The phage head-tail joining protein from Bacillota poses a mixed chemical problem. The site is mostly β-strand, with hydrophobic side chains scattered among charged ones, so a binder has to cover the greasy spots without burying polar groups that have no partner. All binding effects and structures described here come from computer prediction, not from experiments.

Target sequence: MIADYLNQTATWKRTVGLNEYGEPITTSQTIKVRWEGKRRLVRDRQGQEVVSEARFFCLEEVQPGDIVEYGGREWPIIAVTEIPDLDGNIIYREVAC

Starting nanobody (VHH): QVQLQESGGGLVQPGSSLRLSCAASGFSLSSYHMHWVRQAPGKGPEWVSSINGFYGPKNYATSVKGRFSISRDNPSKTLYLQMNSLRPEDSAVYYCAATTYYSESSKLKWKVYRGQGTQVTVSS

Numbering runs sequentially along each chain, without an antibody scheme. Initially, the binder's His35, Trp47 and Thr99 gather around target Leu18, while its Tyr101, Leu108 and Trp110 cover a patch that includes target Pro24, Ile67 and Pro76. Each step mutates the running best, which at first is this starting design.

## Step 1: F54V

F54V in CDR2 is predicted to be tolerated, with no real gain, so it is not kept. Phe54 has no consistent partner, whereas Val54 hydrogen-bonds through its backbone to target Gln63, an interaction that needs no particular side chain. Binder Ser30 also picks up a hydrogen bond to target Arg45.

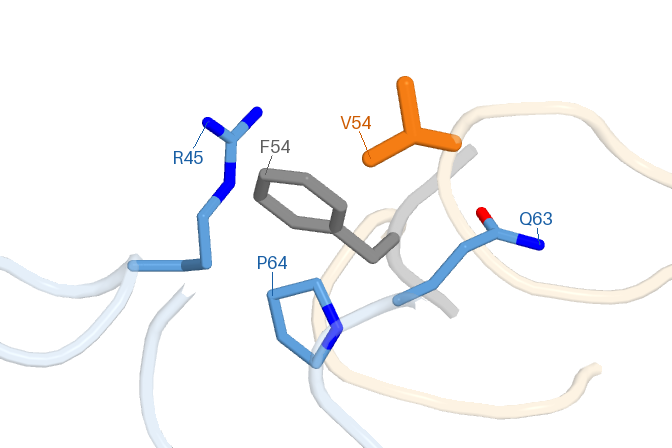
F54V, with the old side chain in gray, the new one in orange, and target Arg45, Gln63 and Pro64 in blue. The close-ups each come from a single predicted structure, whose polar contacts are dashed; only those that persist from model to model count as bonds in the text.

## Step 2: S30D and S103Y

Together, S30D in CDR1 and S103Y in CDR3 are predicted to be tolerated, leaving the running best unchanged. Previously idle, position 30 forms a salt bridge with target Arg45. Tyr103 retains serine's contact with target Pro76 and adds hydrogen bonds to Arg73 and the Glu74 backbone. The contacts don't explain why this brings no benefit.

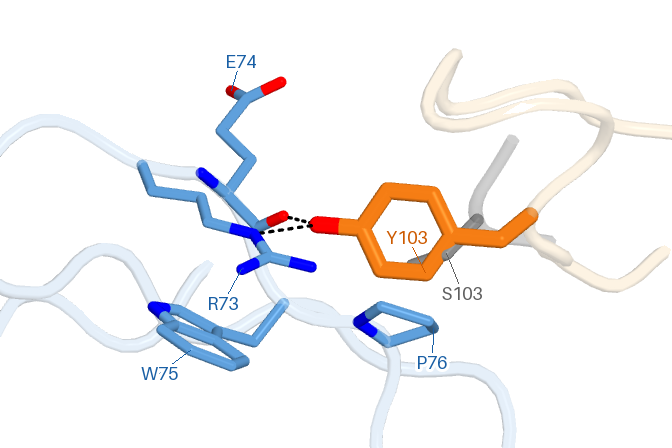
S103Y beside target Arg73, Glu74, Trp75 and Pro76.

## Step 3: S103Y and S106T

Pairing S103Y with S106T in CDR3 is predicted to be damaging. Ser103 rests on target Pro76 and Ser106 grazes target Glu53 and Arg73, but the mutant cannot be placed reliably. Step 2 casts suspicion on the branched threonine, although S30D may have masked a cost of the tyrosine there.

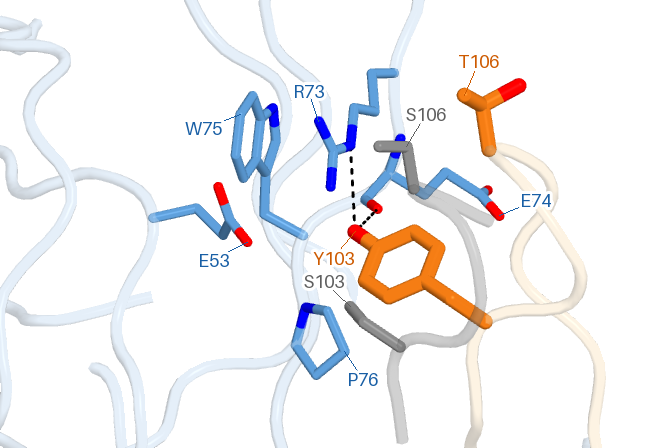
S103Y and S106T near target Glu53, Arg73 and Pro76.

## Step 4: N52L and N59L

The CDR2 mutations N52L and N59L are predicted to be severely damaging. Asn52 hydrogen-bonds to the backbone of target Thr15, and Asn59 lies against target Val16. Leucine's side chain cannot make that bond, which may contribute, but no dependable arrangement emerges to inspect.

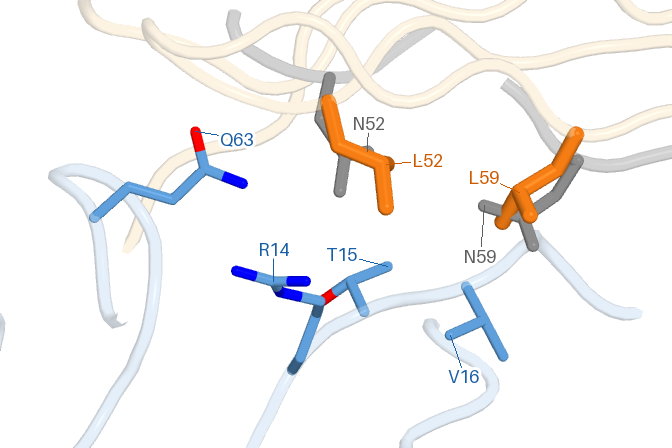
N52L and N59L with target Arg14, Thr15, Val16 and Gln63.

## Step 5: H35L

On its own, H35L in CDR1 is predicted to be damaging. His35 sits against target Leu18, and with leucine the binder's placement becomes uncertain. Matching one leucine with another sounds reasonable, but histidine's flat shape or polar nitrogens apparently matter here.

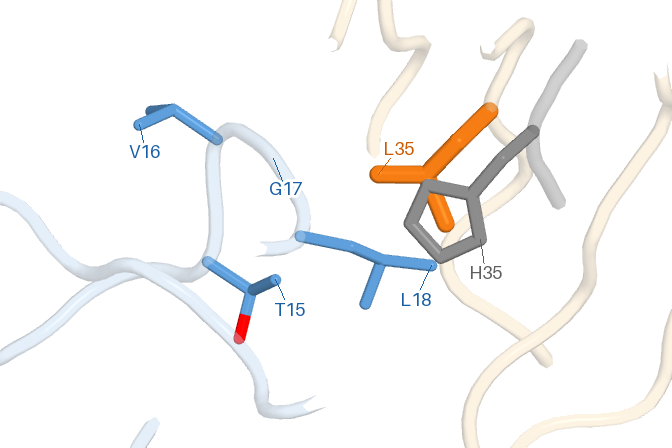
H35L next to target Thr15, Val16, Gly17 and Leu18.

## Step 6: H35Y and Y101F

Combining H35Y in CDR1 with Y101F in CDR3 is predicted to be highly damaging. His35 normally meets target Leu18, and Tyr101 covers target Pro24 and Ile67. The mutant has no trustworthy binding mode, and either the larger ring at 35 or the missing hydroxyl at 101 could be responsible.

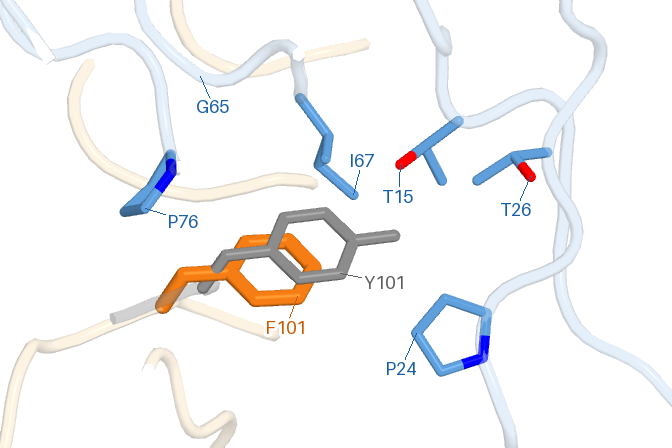
Y101F, overlaid on the earlier design's pose, near target Pro24, Gly65 and Ile67.

## Step 7: S31N and S106G

S31N in CDR1 and S106G in CDR3 are predicted to be tolerated, but are not carried forward. Both positions stay peripheral: Asn31 brushes target Gln46 as well as Arg45, and Gly106 stays near target Arg73 but leaves Glu53. Binder Ser28 and Pro57 gain contact with target Gln46 and Arg14, respectively, while binder Ser103 loses target Pro76, plausibly an even trade.

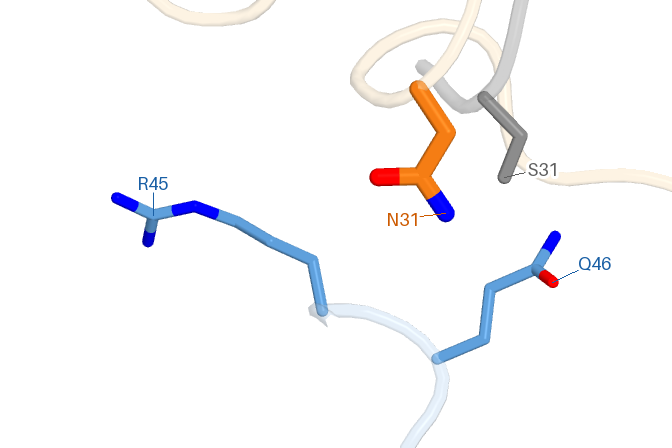
S31N beside target Arg45 and Gln46.

## Step 8: S31D and G53K

With S31D in CDR1 and G53K in CDR2, the effect is predicted to be strongly damaging. Ser31 only skims target Arg45 and Gly53 has no stable partner, so lost contacts hardly explain why the mutant finds no convincing fit. Perhaps the loop needs glycine's small size or backbone freedom.

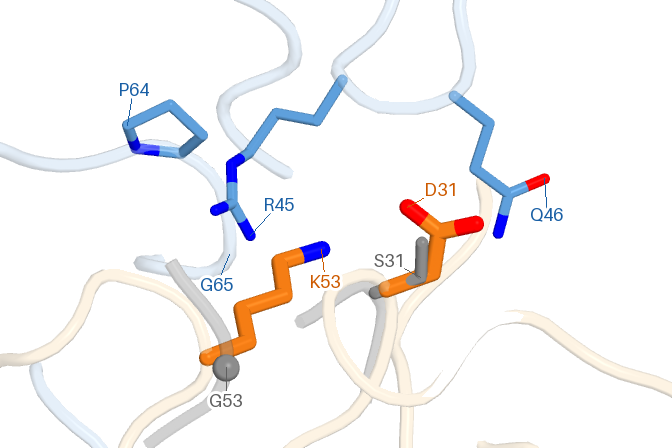
S31D and G53K, overlaid on the earlier design's pose, with target Arg45, Gln46, Pro64 and Gly65.

## Step 9: Y101W and W110I

Y101W plus W110I, both in CDR3, is predicted to be very damaging. The original rings share target Pro24, with Tyr101 also reaching target Ile67 and Trp110 target Glu23. Aromatic faces suit proline, so enlarging one ring and removing the other may spoil the fit, though the new geometry is too uncertain to tell.

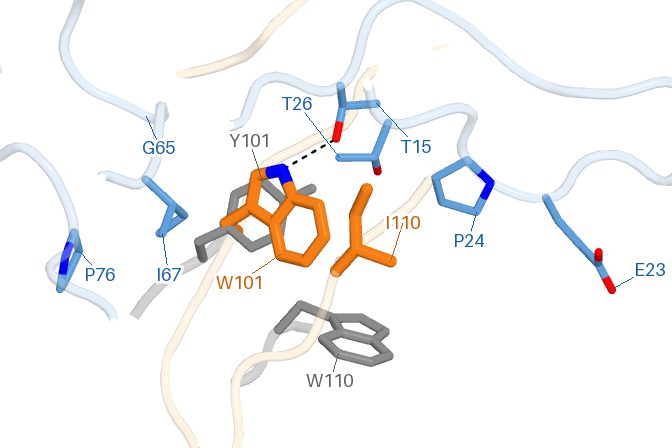
Y101W and W110I around target Glu23, Pro24 and Ile67.

## Step 10: N52V

The single CDR2 mutation N52V is predicted to be damaging. Asparagine's hydrogen bond to the target Thr15 backbone gives way to glancing contacts with Thr15 and Gln63. Valine probably takes up room in a polar spot while offering little in return.

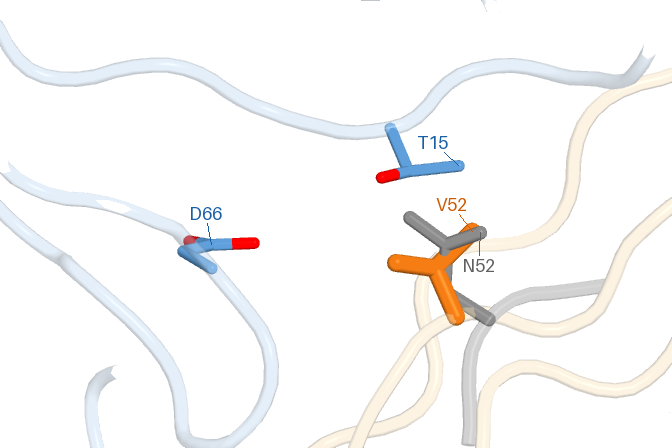
N52V near target Thr15 and Asp66.

## Step 11: P57Y and W110Y

P57Y in CDR2 and W110Y in CDR3 are predicted to be advantageous, and both enter the running best. Where Pro57 scarcely reaches target Gln63, Tyr57 lies against both Gln63 and Arg14. Tyr110 preserves tryptophan's packing with target Glu23 and Pro24, and binder Asn52 settles against target Thr15. The longer reach at 57 is a plausible cause, but neither mutation is tested alone.

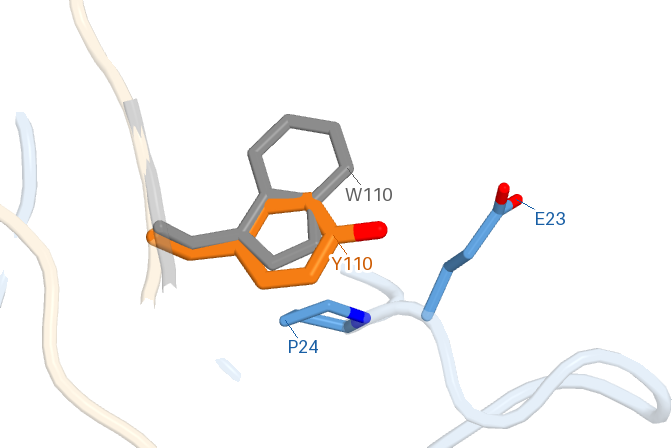
W110Y against target Glu23 and Pro24.

## Step 12: S31N and T100R

Adding S31N in CDR1 and T100R in CDR3 is predicted to be advantageous, so both are kept. Thr100 has no regular partner, but Arg100 lies on target Gly65 and hydrogen-bonds to the Ile77 backbone, a job suited to a long hydrogen-bond donor. Ser31 by now packs against target Arg45 and Gln46, while Asn31 touches a wider area more lightly.

Nearby, binder His33 moves its hydrogen bond from the target Gly65 backbone to Asp66, and binder Asn52 leaves target Thr15 for Gln63.

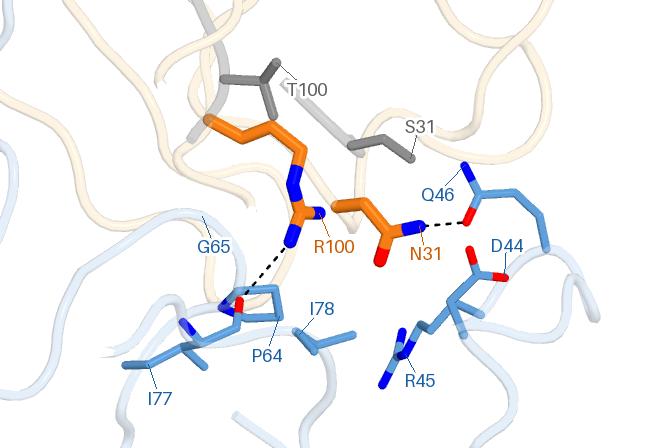
S31N and T100R with target Asp44, Arg45, Gln46, Gly65 and Ile77.

## Step 13: R100S

R100S in CDR3 is predicted to be damaging, and the arginine stays. Serine loses the contacts with target Gly65 and Ile77, presumably for lack of reach, and binder His33 and Asn52 return to their earlier hydrogen bonds. Since Asn31 is still in the binder, this supports a contribution from arginine itself.

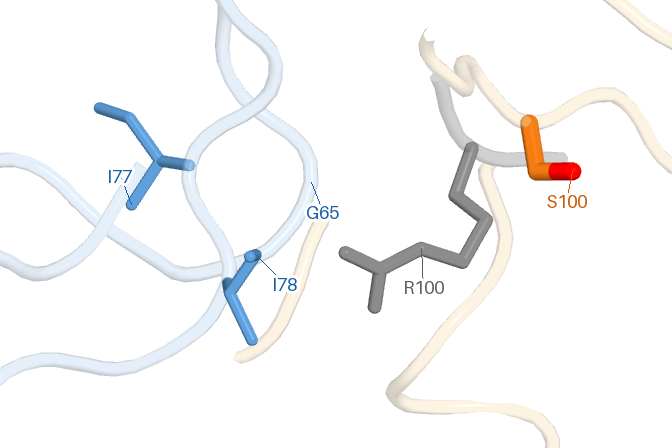
R100S near target Gly65, Ile77 and Ile78.

## Step 14: H33T and S103R

The combination of H33T in CDR1 and S103R in CDR3 is predicted to be severely damaging. Thr33 loses histidine's bond to target Asp66 and only grazes Thr15, while binder Arg100 lets go of target Gly65 and Ile77. Arg103 keeps target Pro76 and adds Trp75 packing and a Glu53 salt bridge, but sits close to the target's positive Arg73. Either that repulsion or the losses around position 33 could outweigh the gains.

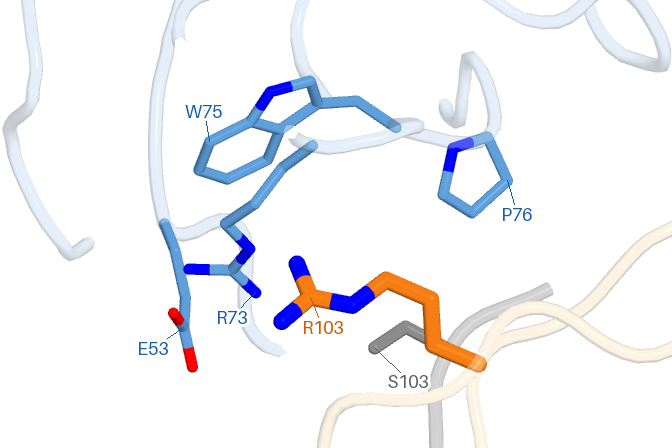
S103R among target Glu53, Arg73, Trp75 and Pro76.

## Step 15: N52G

N52G in CDR2 is predicted to be advantageous and joins the running best. Asn52, having already lost its bond to target Thr15, rests on target Gln63, which glycine hardly contacts. Binder Tyr57 gains packing with target Trp12 and shifts from the side chain of target Glu61 to a hydrogen bond with its backbone. Unlike valine, glycine may give the loop room to settle, though the two are tested in different backgrounds.

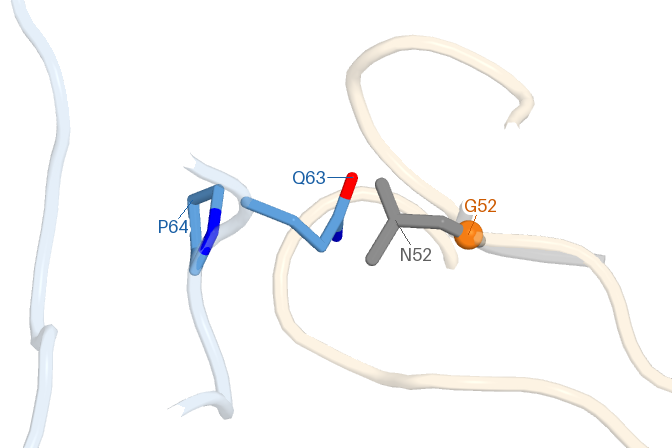
N52G beside target Gln63 and Pro64.

## Step 16: H33A and S106G

Introducing H33A in CDR1 with S106G in CDR3 is predicted to be strongly damaging. Alanine gives up all of histidine's contacts with target Thr15, Gln63 and Asp66. Gly106 keeps a backbone hydrogen bond to target Arg73 but loses the bond that serine now makes to target Glu53. Position 33 is the likelier culprit, although S106G was tolerated in step 7 before that bond existed.

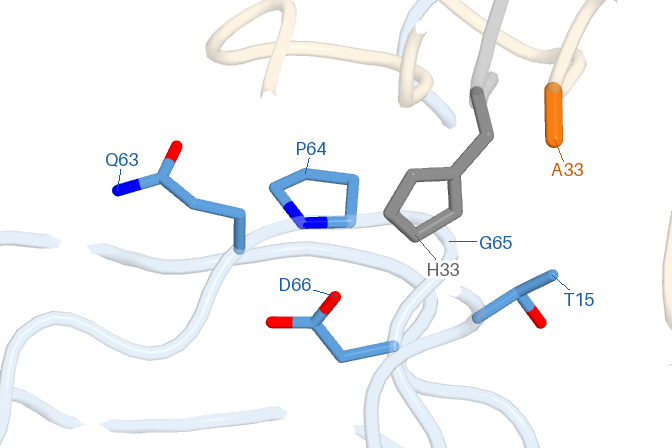
H33A with target Thr15, Gln63, Gly65 and Asp66.

## Step 17: H35W and G52S

H35W in CDR1 and G52S in CDR2 are predicted to be highly damaging. Trp35 extends beyond target Leu18 to Thr15 and Gly17, and Ser52 turns a faint contact with target Gln63 into a hydrogen bond. However, binder His33 loses its packing with target Thr15, Gln63 and Asp66, suggesting that the added bulk displaces a useful neighbor.

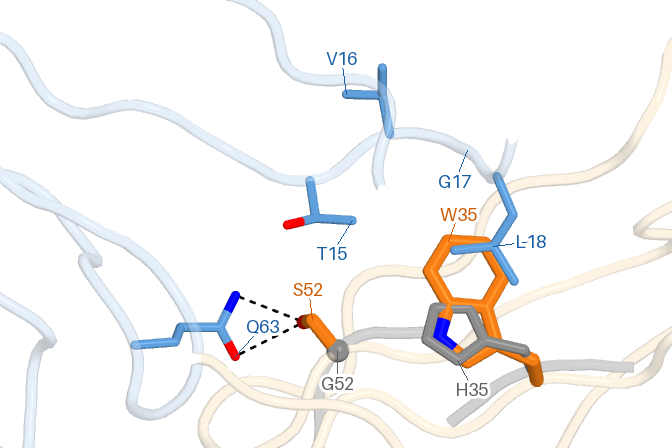
H35W and G52S near target Thr15, Gly17, Leu18 and Gln63.

## What the predictions favor

The overall best is the design from step 15, carrying S31N, N52G, P57Y, T100R and W110Y. Together these are predicted to be strongly advantageous over the start, with a confidently modelled interface.

Final sequence: QVQLQESGGGLVQPGSSLRLSCAASGFSLSNYHMHWVRQAPGKGPEWVSSIGGFYGYKNYATSVKGRFSISRDNPSKTLYLQMNSLRPEDSAVYYCAATRYYSESSKLKYKVYRGQGTQVTVSS

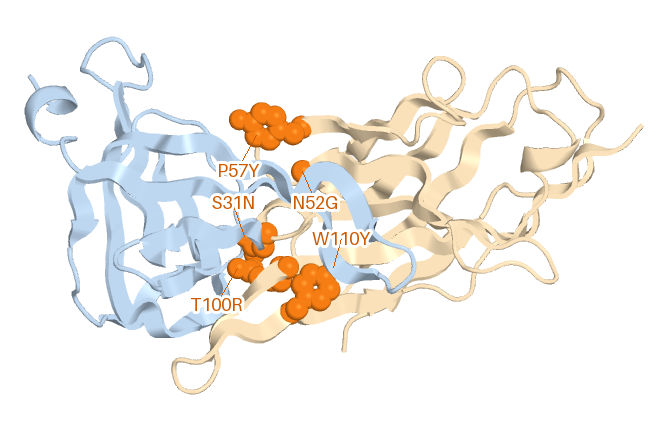
The final complex, with the target in pale blue, the binder in pale orange, and side chains that differ from the start as orange spheres.

For the hydrophobic patches, the predictions favor binder His35 and Trp47 around target Leu18, aromatic rings at binder 101 and 110 against target Pro24, and binder Leu108 across target Ile67 and Pro76. For the polar surface, they favor histidine at binder 33, bonded to target Asp66, and are compatible with small serines at 103 and 106 near the target's Pro76, Glu53 and Arg73. Arginine is preferred to serine at binder 100, although its contacts are not among the steady ones in the final model.

In CDR2, the favored arrangement is glycine at 52 followed by aromatics: Phe54 against target Arg45, Pro64 and Val80, Tyr55 bonded to target Glu82 and Arg93, and Tyr57 against target Trp12.

The predictions argue against aliphatic side chains at binder 52 and against replacing either binder histidine. Every variant that changes His33 or His35 fares worse, though only H35L is tested alone. Extra salt bridges or bulk give no assured gain, particularly when they unsettle neighboring contacts.